# Fitting a minibinder to ribonuclease VapC

How does a small protein grip a surface that mixes oily side chains with charges of both signs? Nonpolar groups favor burial, while polar groups need partners to repay the water they give up. The bacterial ribonuclease VapC poses this problem to a 77-residue helical minibinder.

Target: MMRVMLDTSAYSAFMRGHPELAHALQQADEIYLNAVIVGELLAGFMRGKYRKKNQLELQQFLASPRVSIVDINEETAERYAVILDALWKAGTPIPTNDIWIAASAMQHGCRLLSADAHYQKVGQIIVGHFEAS

Starting binder: SREEKEEEWLPDPLTKLIIKIGARVSVDATDDDDEAEALLIKFAKEVFPWTPSVMKKLLKLALKFLEEKRRERRRRQ

Predicted complex (target, then binder):
Amino acid sequence: MMRVMLDTSAYSAFMRGHPELAHALQQADEIYLNAVIVGELLAGFMRGKYRKKNQLELQQFLASPRVSIVDINEETAERYAVILDALWKAGTPIPTNDIWIAASAMQHGCRLLSADAHYQKVGQIIVGHFEAS
Amino acid sequence: SREEKEEEWLPDPLTKLIIKIGARVSVDATDDDDEAEALLIKFAKEVFPWTPSVMKKLLKLALKFLEEKRRERRRRQ
Repeated sequence: MMRVMLDTSAYSAFMRGHPELAHALQQADEIYLNAVIVGELLAGFMRGKYRKKNQLELQQFLASPRVSIVDINEETAERYAVILDALWKAGTPIPTNDIWIAASAMQHGCRLLSADAHYQKVGQIIVGHFEAS
Repeated sequence: SREEKEEEWLPDPLTKLIIKIGARVSVDATDDDDEAEALLIKFAKEVFPWTPSVMKKLLKLALKFLEEKRRERRRRQ
């Protein structure tokens, strides 16, 4: 069972045709986003020229049976606290949204696909890092 | 059933989306029809499983989307 989570950078790169991400998503059994990731995508669409097109594309992506939005709940919050504590002890803070995304990936046993180097500081998760270029 | 599963090699919605994205990127990269087709085949080989029967079906679908994207480009011009 291969589970992946996409952050905003990974979703955007996938929609631009990044082959490594297309391959990873084709291979995945389950593909996850959480509410933080979706919120970041929607907010970005509101600022861009192609709001309705981007919203429709996201709806089509979310309609795939392999794609789910997972809840942020008490189990997520427990993992958020573990990750935040570890980052503070290491002196390597990352943005709060990234901690919530990492906590979801930890909770669901997902490999997190991201272009963001911040996640390399999170030892509790497996990161599939790619170059956004 | 097993017969349905062999015919289920038919692409699921995510696989169709991936091929459609590949076709769009290929059309956007060049006006040369032969070059666009070559780019799409390269993309498909990087992304998808390689049994001959699966690849044959993928290429039929990919060429359909490639032509759709060419028509869309012409309408925008």

Every structure here is computed, and every verdict on binding is predicted rather than measured. Each mutant is made from, and compared with, the best design so far, called the reference. Residues belong to the binder unless marked as the target's.

## The first helix and the central face

True or false: the K5R/W9R mutant binds less tightly than the starting design.

Prediction: false; it binds more tightly and becomes the reference. Neither original residue, both in the first helix, has a steady contact. Both arginines form salt bridges with target D29, and R9 also hydrogen-bonds to the backbone of target Q26 and Q27. These links apparently outweigh R9's closeness to the like-charged target R66.

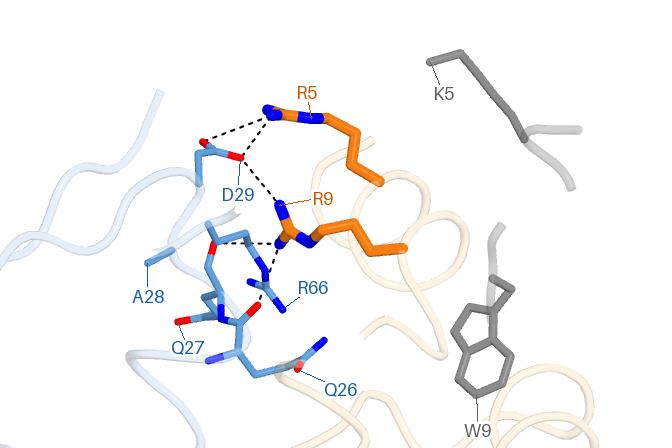
K5R and W9R near target Q26, Q27, D29 and R66, with old side chains gray, new ones orange and target residues blue. Here and below, any dashes link polar atoms that lie close in one sampled model; the discussion ignores those that don't recur across predictions.

How do R9N and I18M affect recognition of the target?

Prediction: recognition suffers greatly. In the second helix, M18 keeps isoleucine's contacts with target F14 and Q26 and adds target L25. Short, neutral N9 holds none of arginine's partners, and R5 loses its salt bridge too, plausibly the greater cost.

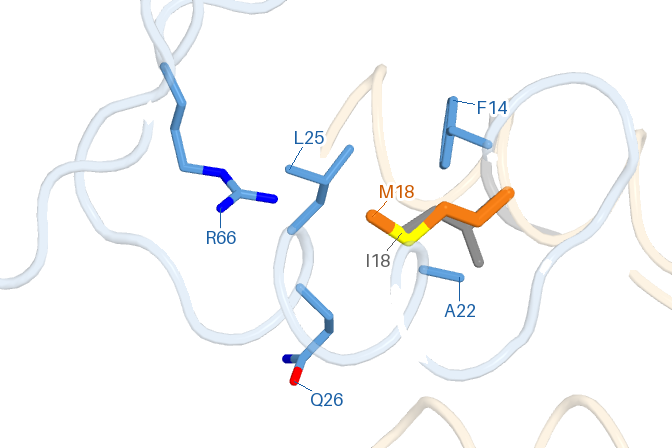
I18M beside target F14, L25 and Q26.

Do F43L and F48M improve or worsen binding?

Prediction: they worsen it sharply, leaving no reliable bound arrangement. In the reference, F43 in the third helix covers target P19 and A22, and F48 in the following loop rests against target Q26. Broad rings may cover this surface better than aliphatic chains.

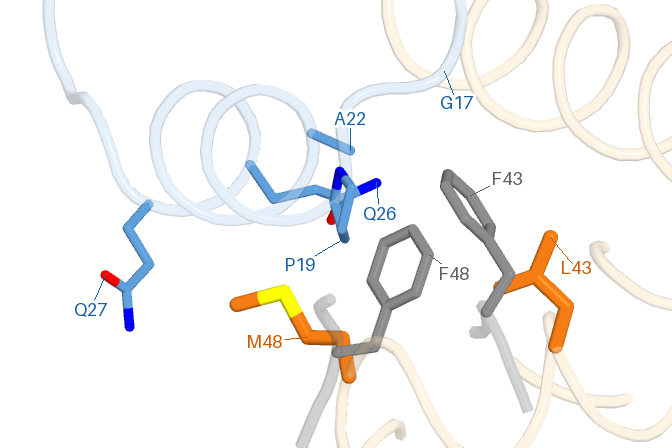
F43L and F48M near target P19, A22 and Q26.

True or false: the R9K/R24L mutant binds less tightly than the reference.

Prediction: true, by a wide margin. K9 still pairs with target D29 but lacks the backbone hydrogen bonds that arginine's forked tip supplies. In the second helix, L24 gives up a salt bridge to target E57 and a hydrogen bond to the backbone of target M15. Either loss could matter.

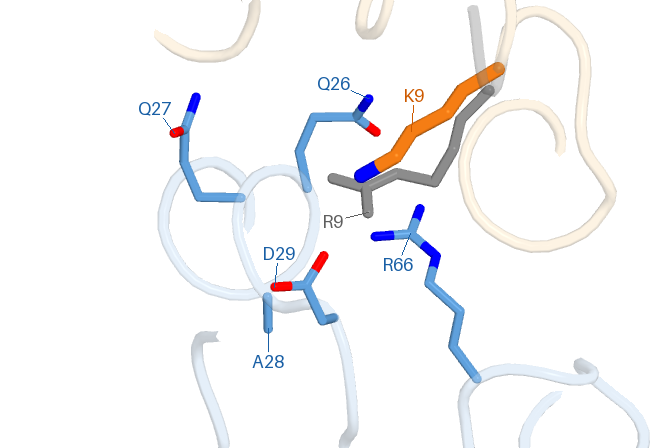
R9K beside target Q26, Q27 and D29.

What do E6A and V47F do to recognition?

Prediction: it suffers badly, and the model finds no convincing complex. E6 only grazes target Q26 and Q27, whereas V47 nestles against target A22 and Q26. Crowding by the larger ring is a reasonable suspicion.

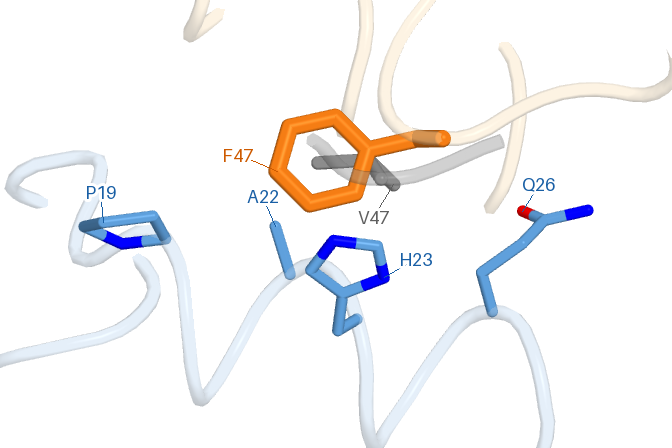
V47F near target A22, H23 and Q26.

## The second helix and its flanks

Can you tell whether R2Q and I21Q help or hurt binding?

Prediction: neither; they look neutral, and the reference stays. R2 has little contact to lose. Q21 keeps isoleucine's contact with target M15 but leaves target F14, while D12 gains a hydrogen bond to target S64, perhaps in compensation.

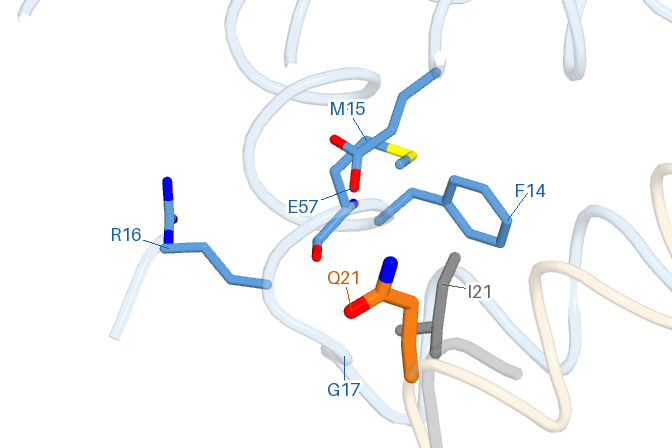
I21Q beside target F14 and M15.

True or false: R9L with L14H weakens binding.

Prediction: true, severely, with no dependable placement on the target. Leucine cannot reproduce R9's polar links. L14 normally lies against target L25, F61 and R66, a largely nonpolar seat that may suit histidine poorly.

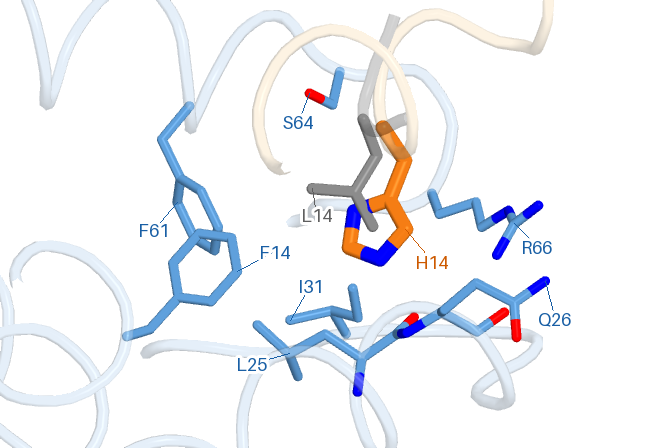
L14H among target L25, F61 and R66.

How does recognition respond to L17M and F43A?

Prediction: it suffers. M17 keeps target F61 but trades target F14 for target M15 and E57. A43 is too short to cover target P19 and A22. R5 and R9 also lose their salt bridges, suggesting that the disturbance spreads across the interface.

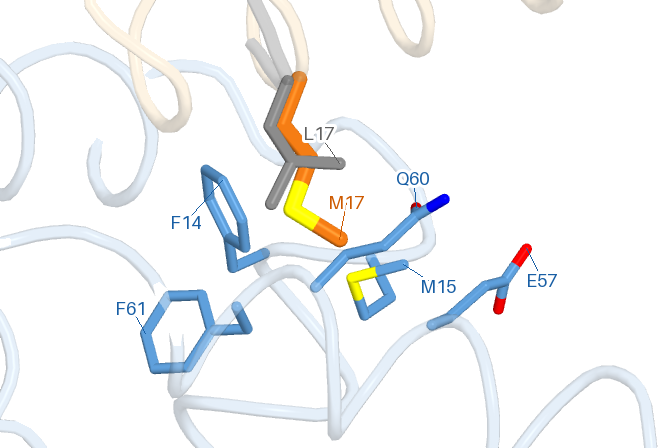
L17M near target F14, M15, E57 and F61.

Is binding better or worse with R9D and D12Q?

Prediction: far worse, with no credible docking. D9 would bring negative charge toward target D29, while Q12 removes the loop charge that pairs with target R66. Both edits plausibly undo the charge matching.

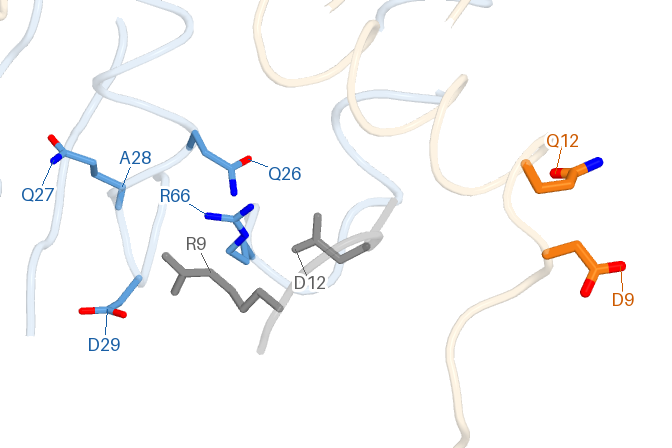
R9D and D12Q near target D29 and R66, with the mutant laid onto the reference pose.

## The nonpolar patch and the third helix

True or false: the L14Y/F48S mutant binds less tightly.

Prediction: true, much less, and its position on the target is uncertain. Tyrosine may overfill leucine's seat beside target F61, and serine removes the ring that lies against target Q26.

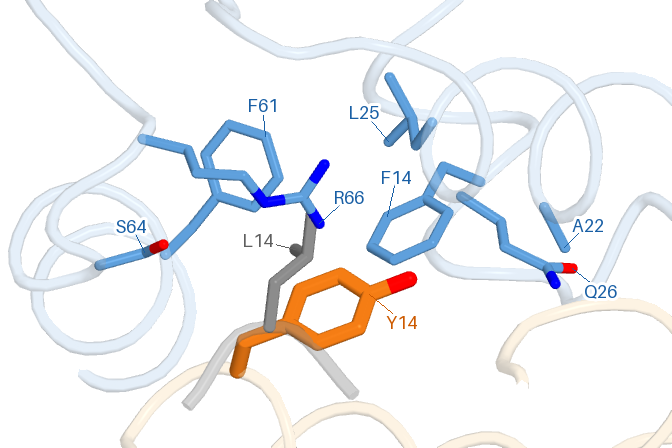
L14Y near target L25, F61 and R66.

What happens to recognition with I18V and E46D?

Prediction: it suffers greatly. Each side chain shrinks by one carbon. V18 still meets target F14 but no longer target Q26, and D46 slips off target P19 to skim target H23. L14 and V47 lose contacts as well, so reach seems to matter.

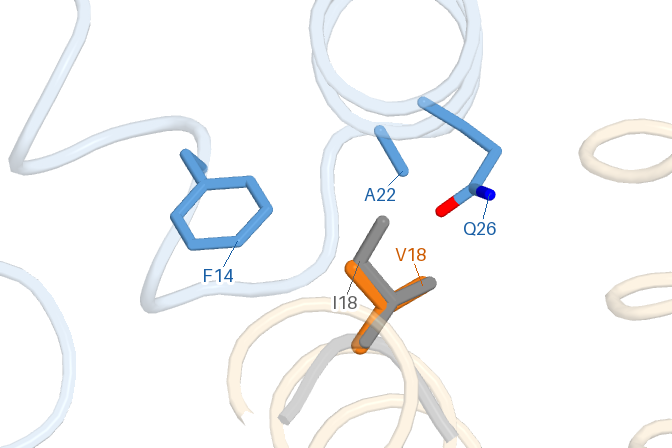
I18V beside target F14, A22 and Q26.

Does L14Y paired with F48K improve or worsen binding?

Prediction: it worsens it drastically, and no trustworthy complex emerges. Lysine is longer than serine but offers target Q26 no flat ring either. Both tyrosine mutants also lose F48, so the blame cannot be divided.

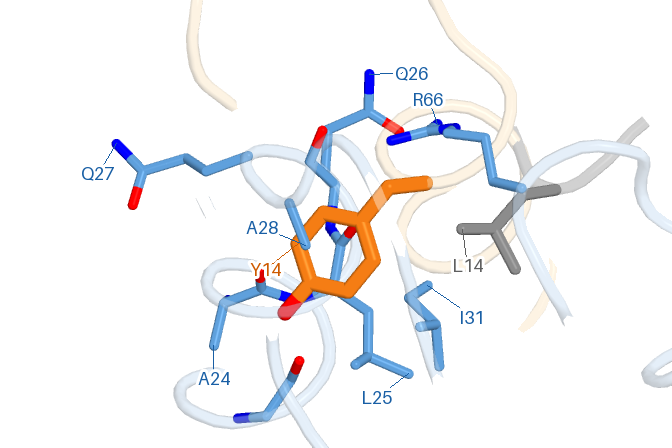
L14Y near target L25, Q26 and R66, with the mutant laid onto the reference pose.

True or false: R9W with I21W loosens binding.

Prediction: true, markedly, without a well-defined binding mode. W9 restores the starting residue and forfeits arginine's polar links. The starting design does dock with W9, which hints that W21 adds trouble, perhaps by crowding target F14 and M15.

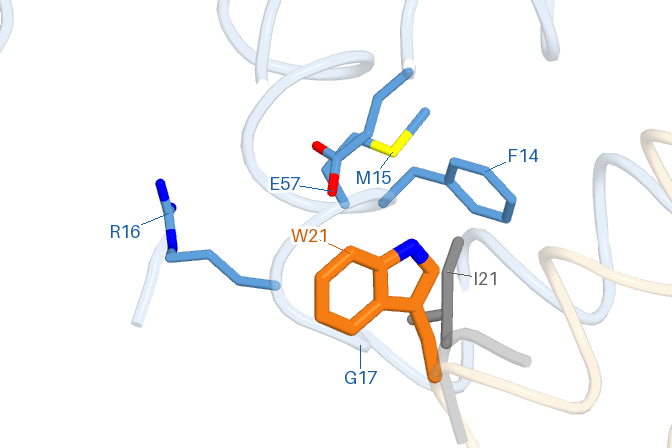
I21W beside target F14 and M15.

## The margins of the interface

How do R2K and F48M change recognition?

Prediction: it suffers. Position 2 remains peripheral, and M48 still touches target Q26. However, R9 loses its hydrogen bond to that residue's backbone and E46 leaves target P19. Other contacts appear, so the cause is unclear.

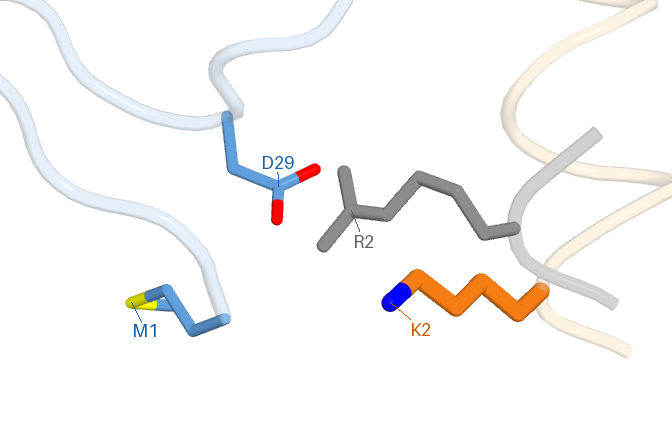
R2K near target M1 and D29, with the reference laid onto the new pose.

Do K20Q and E46R strengthen or weaken binding?

Prediction: they strengthen it, and this mutant becomes the reference. Where K20 only brushes target Q60, the amide of Q20 hydrogen-bonds to it. R46 keeps the contact with target P19 and replaces a negative charge near target E20 with a positive one. Either edit could account for the gain.

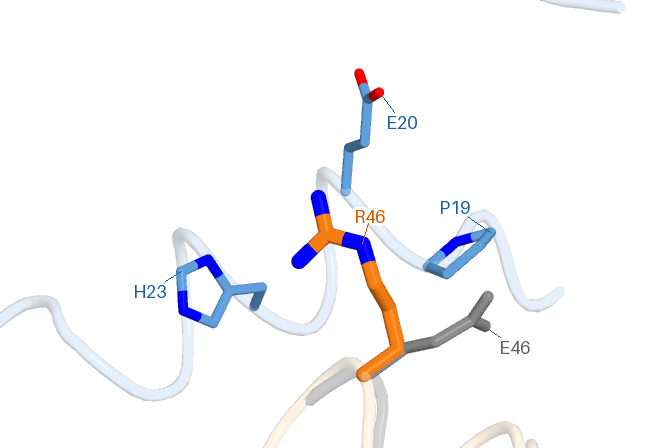
E46R beside target P19, E20 and H23.

True or false: the R5K/P11K mutant binds less tightly than this reference.

Prediction: false; it binds more tightly and is carried forward. K5 preserves the salt bridge with target D29, and position 11 has no steady contact before or after. R9 gains a hydrogen bond to the backbone of target A28 and D12 one to target S64, though L14 loses some packing. Removing proline may let the end of the first helix settle differently.

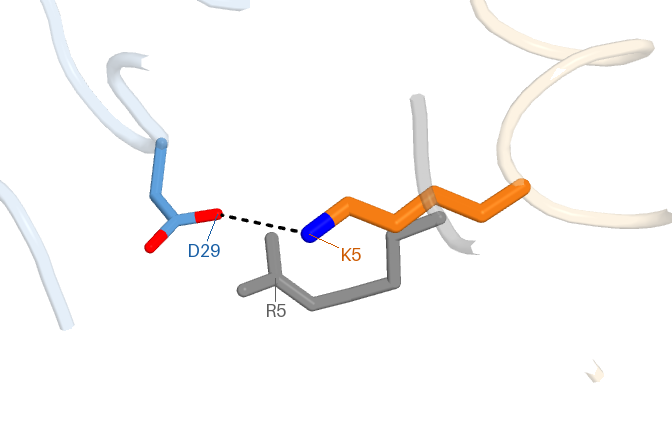
R5K beside target D29, with the previous reference laid onto the new pose.

What effect do D12E and L17E have on recognition?

Prediction: it looks essentially the same, so the reference stands. E12 retains the salt bridge with target R66 but drops the hydrogen bond to target S64. E17 surrenders leucine's packing against target F14 and M15 and only skims target Q60 and F61. Small gains at I18 and F43 hardly explain this tolerance.

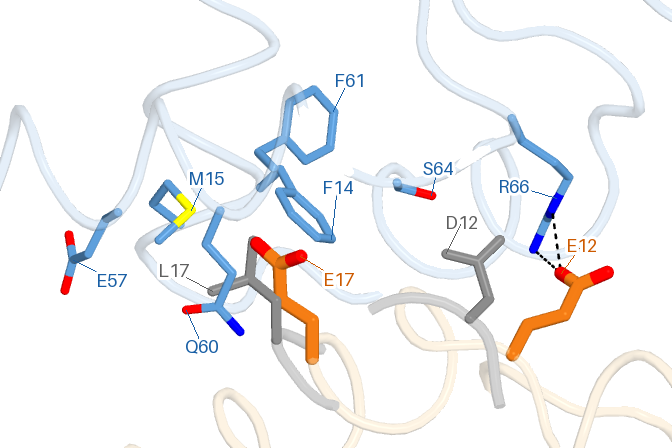
D12E and L17E near target F14, F61, S64 and R66.

## What the target wants

The best design carries W9R, P11K, K20Q and E46R, with position 5 back at lysine. It is predicted to bind far better than the start, through a confidently modelled interface.

Final binder: SREEKEEERLKDPLTKLIIQIGARVSVDATDDDDEAEALLIKFAKRVFPWTPSVMKKLLKLALKFLEEKRRERRRRQ

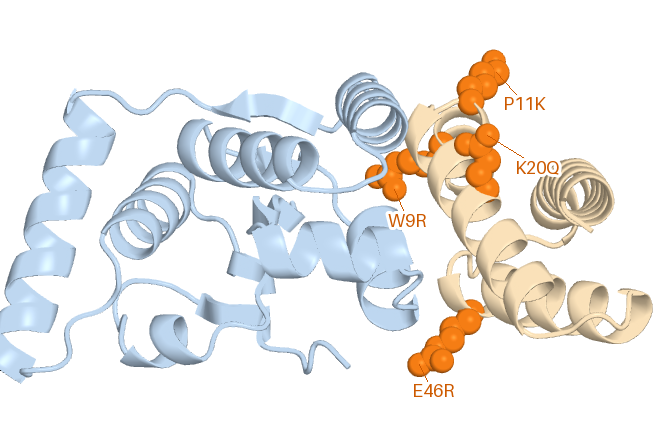
The final complex, with the target pale blue, the binder pale orange and side chains that differ from the start as orange spheres.

Because every mutant combines edits, preferences at single positions are inferences. The predictions favor arginine at 9, reaching target D29 and the nearby backbone, supported by lysine or arginine at 5. They favor an acid at 12 for target R66, glutamine at 20 for target Q60, and arginine at 24 for target E57. Arginine also suits 46, where it pairs with target E20 in the final model.

The nonpolar contacts appear to need a close fit: L14 against target F61, I18 against target F14, F43 over target P19, and V47 and F48 around target Q26. L17 and I21 add packing, though mutants with glutamate at 17 or glutamine at 21 hold level.

The predictions argue against replacing R9, putting rings at 14, 21 or 47, shortening 18 or 46, and giving up the phenylalanines at 43 and 48.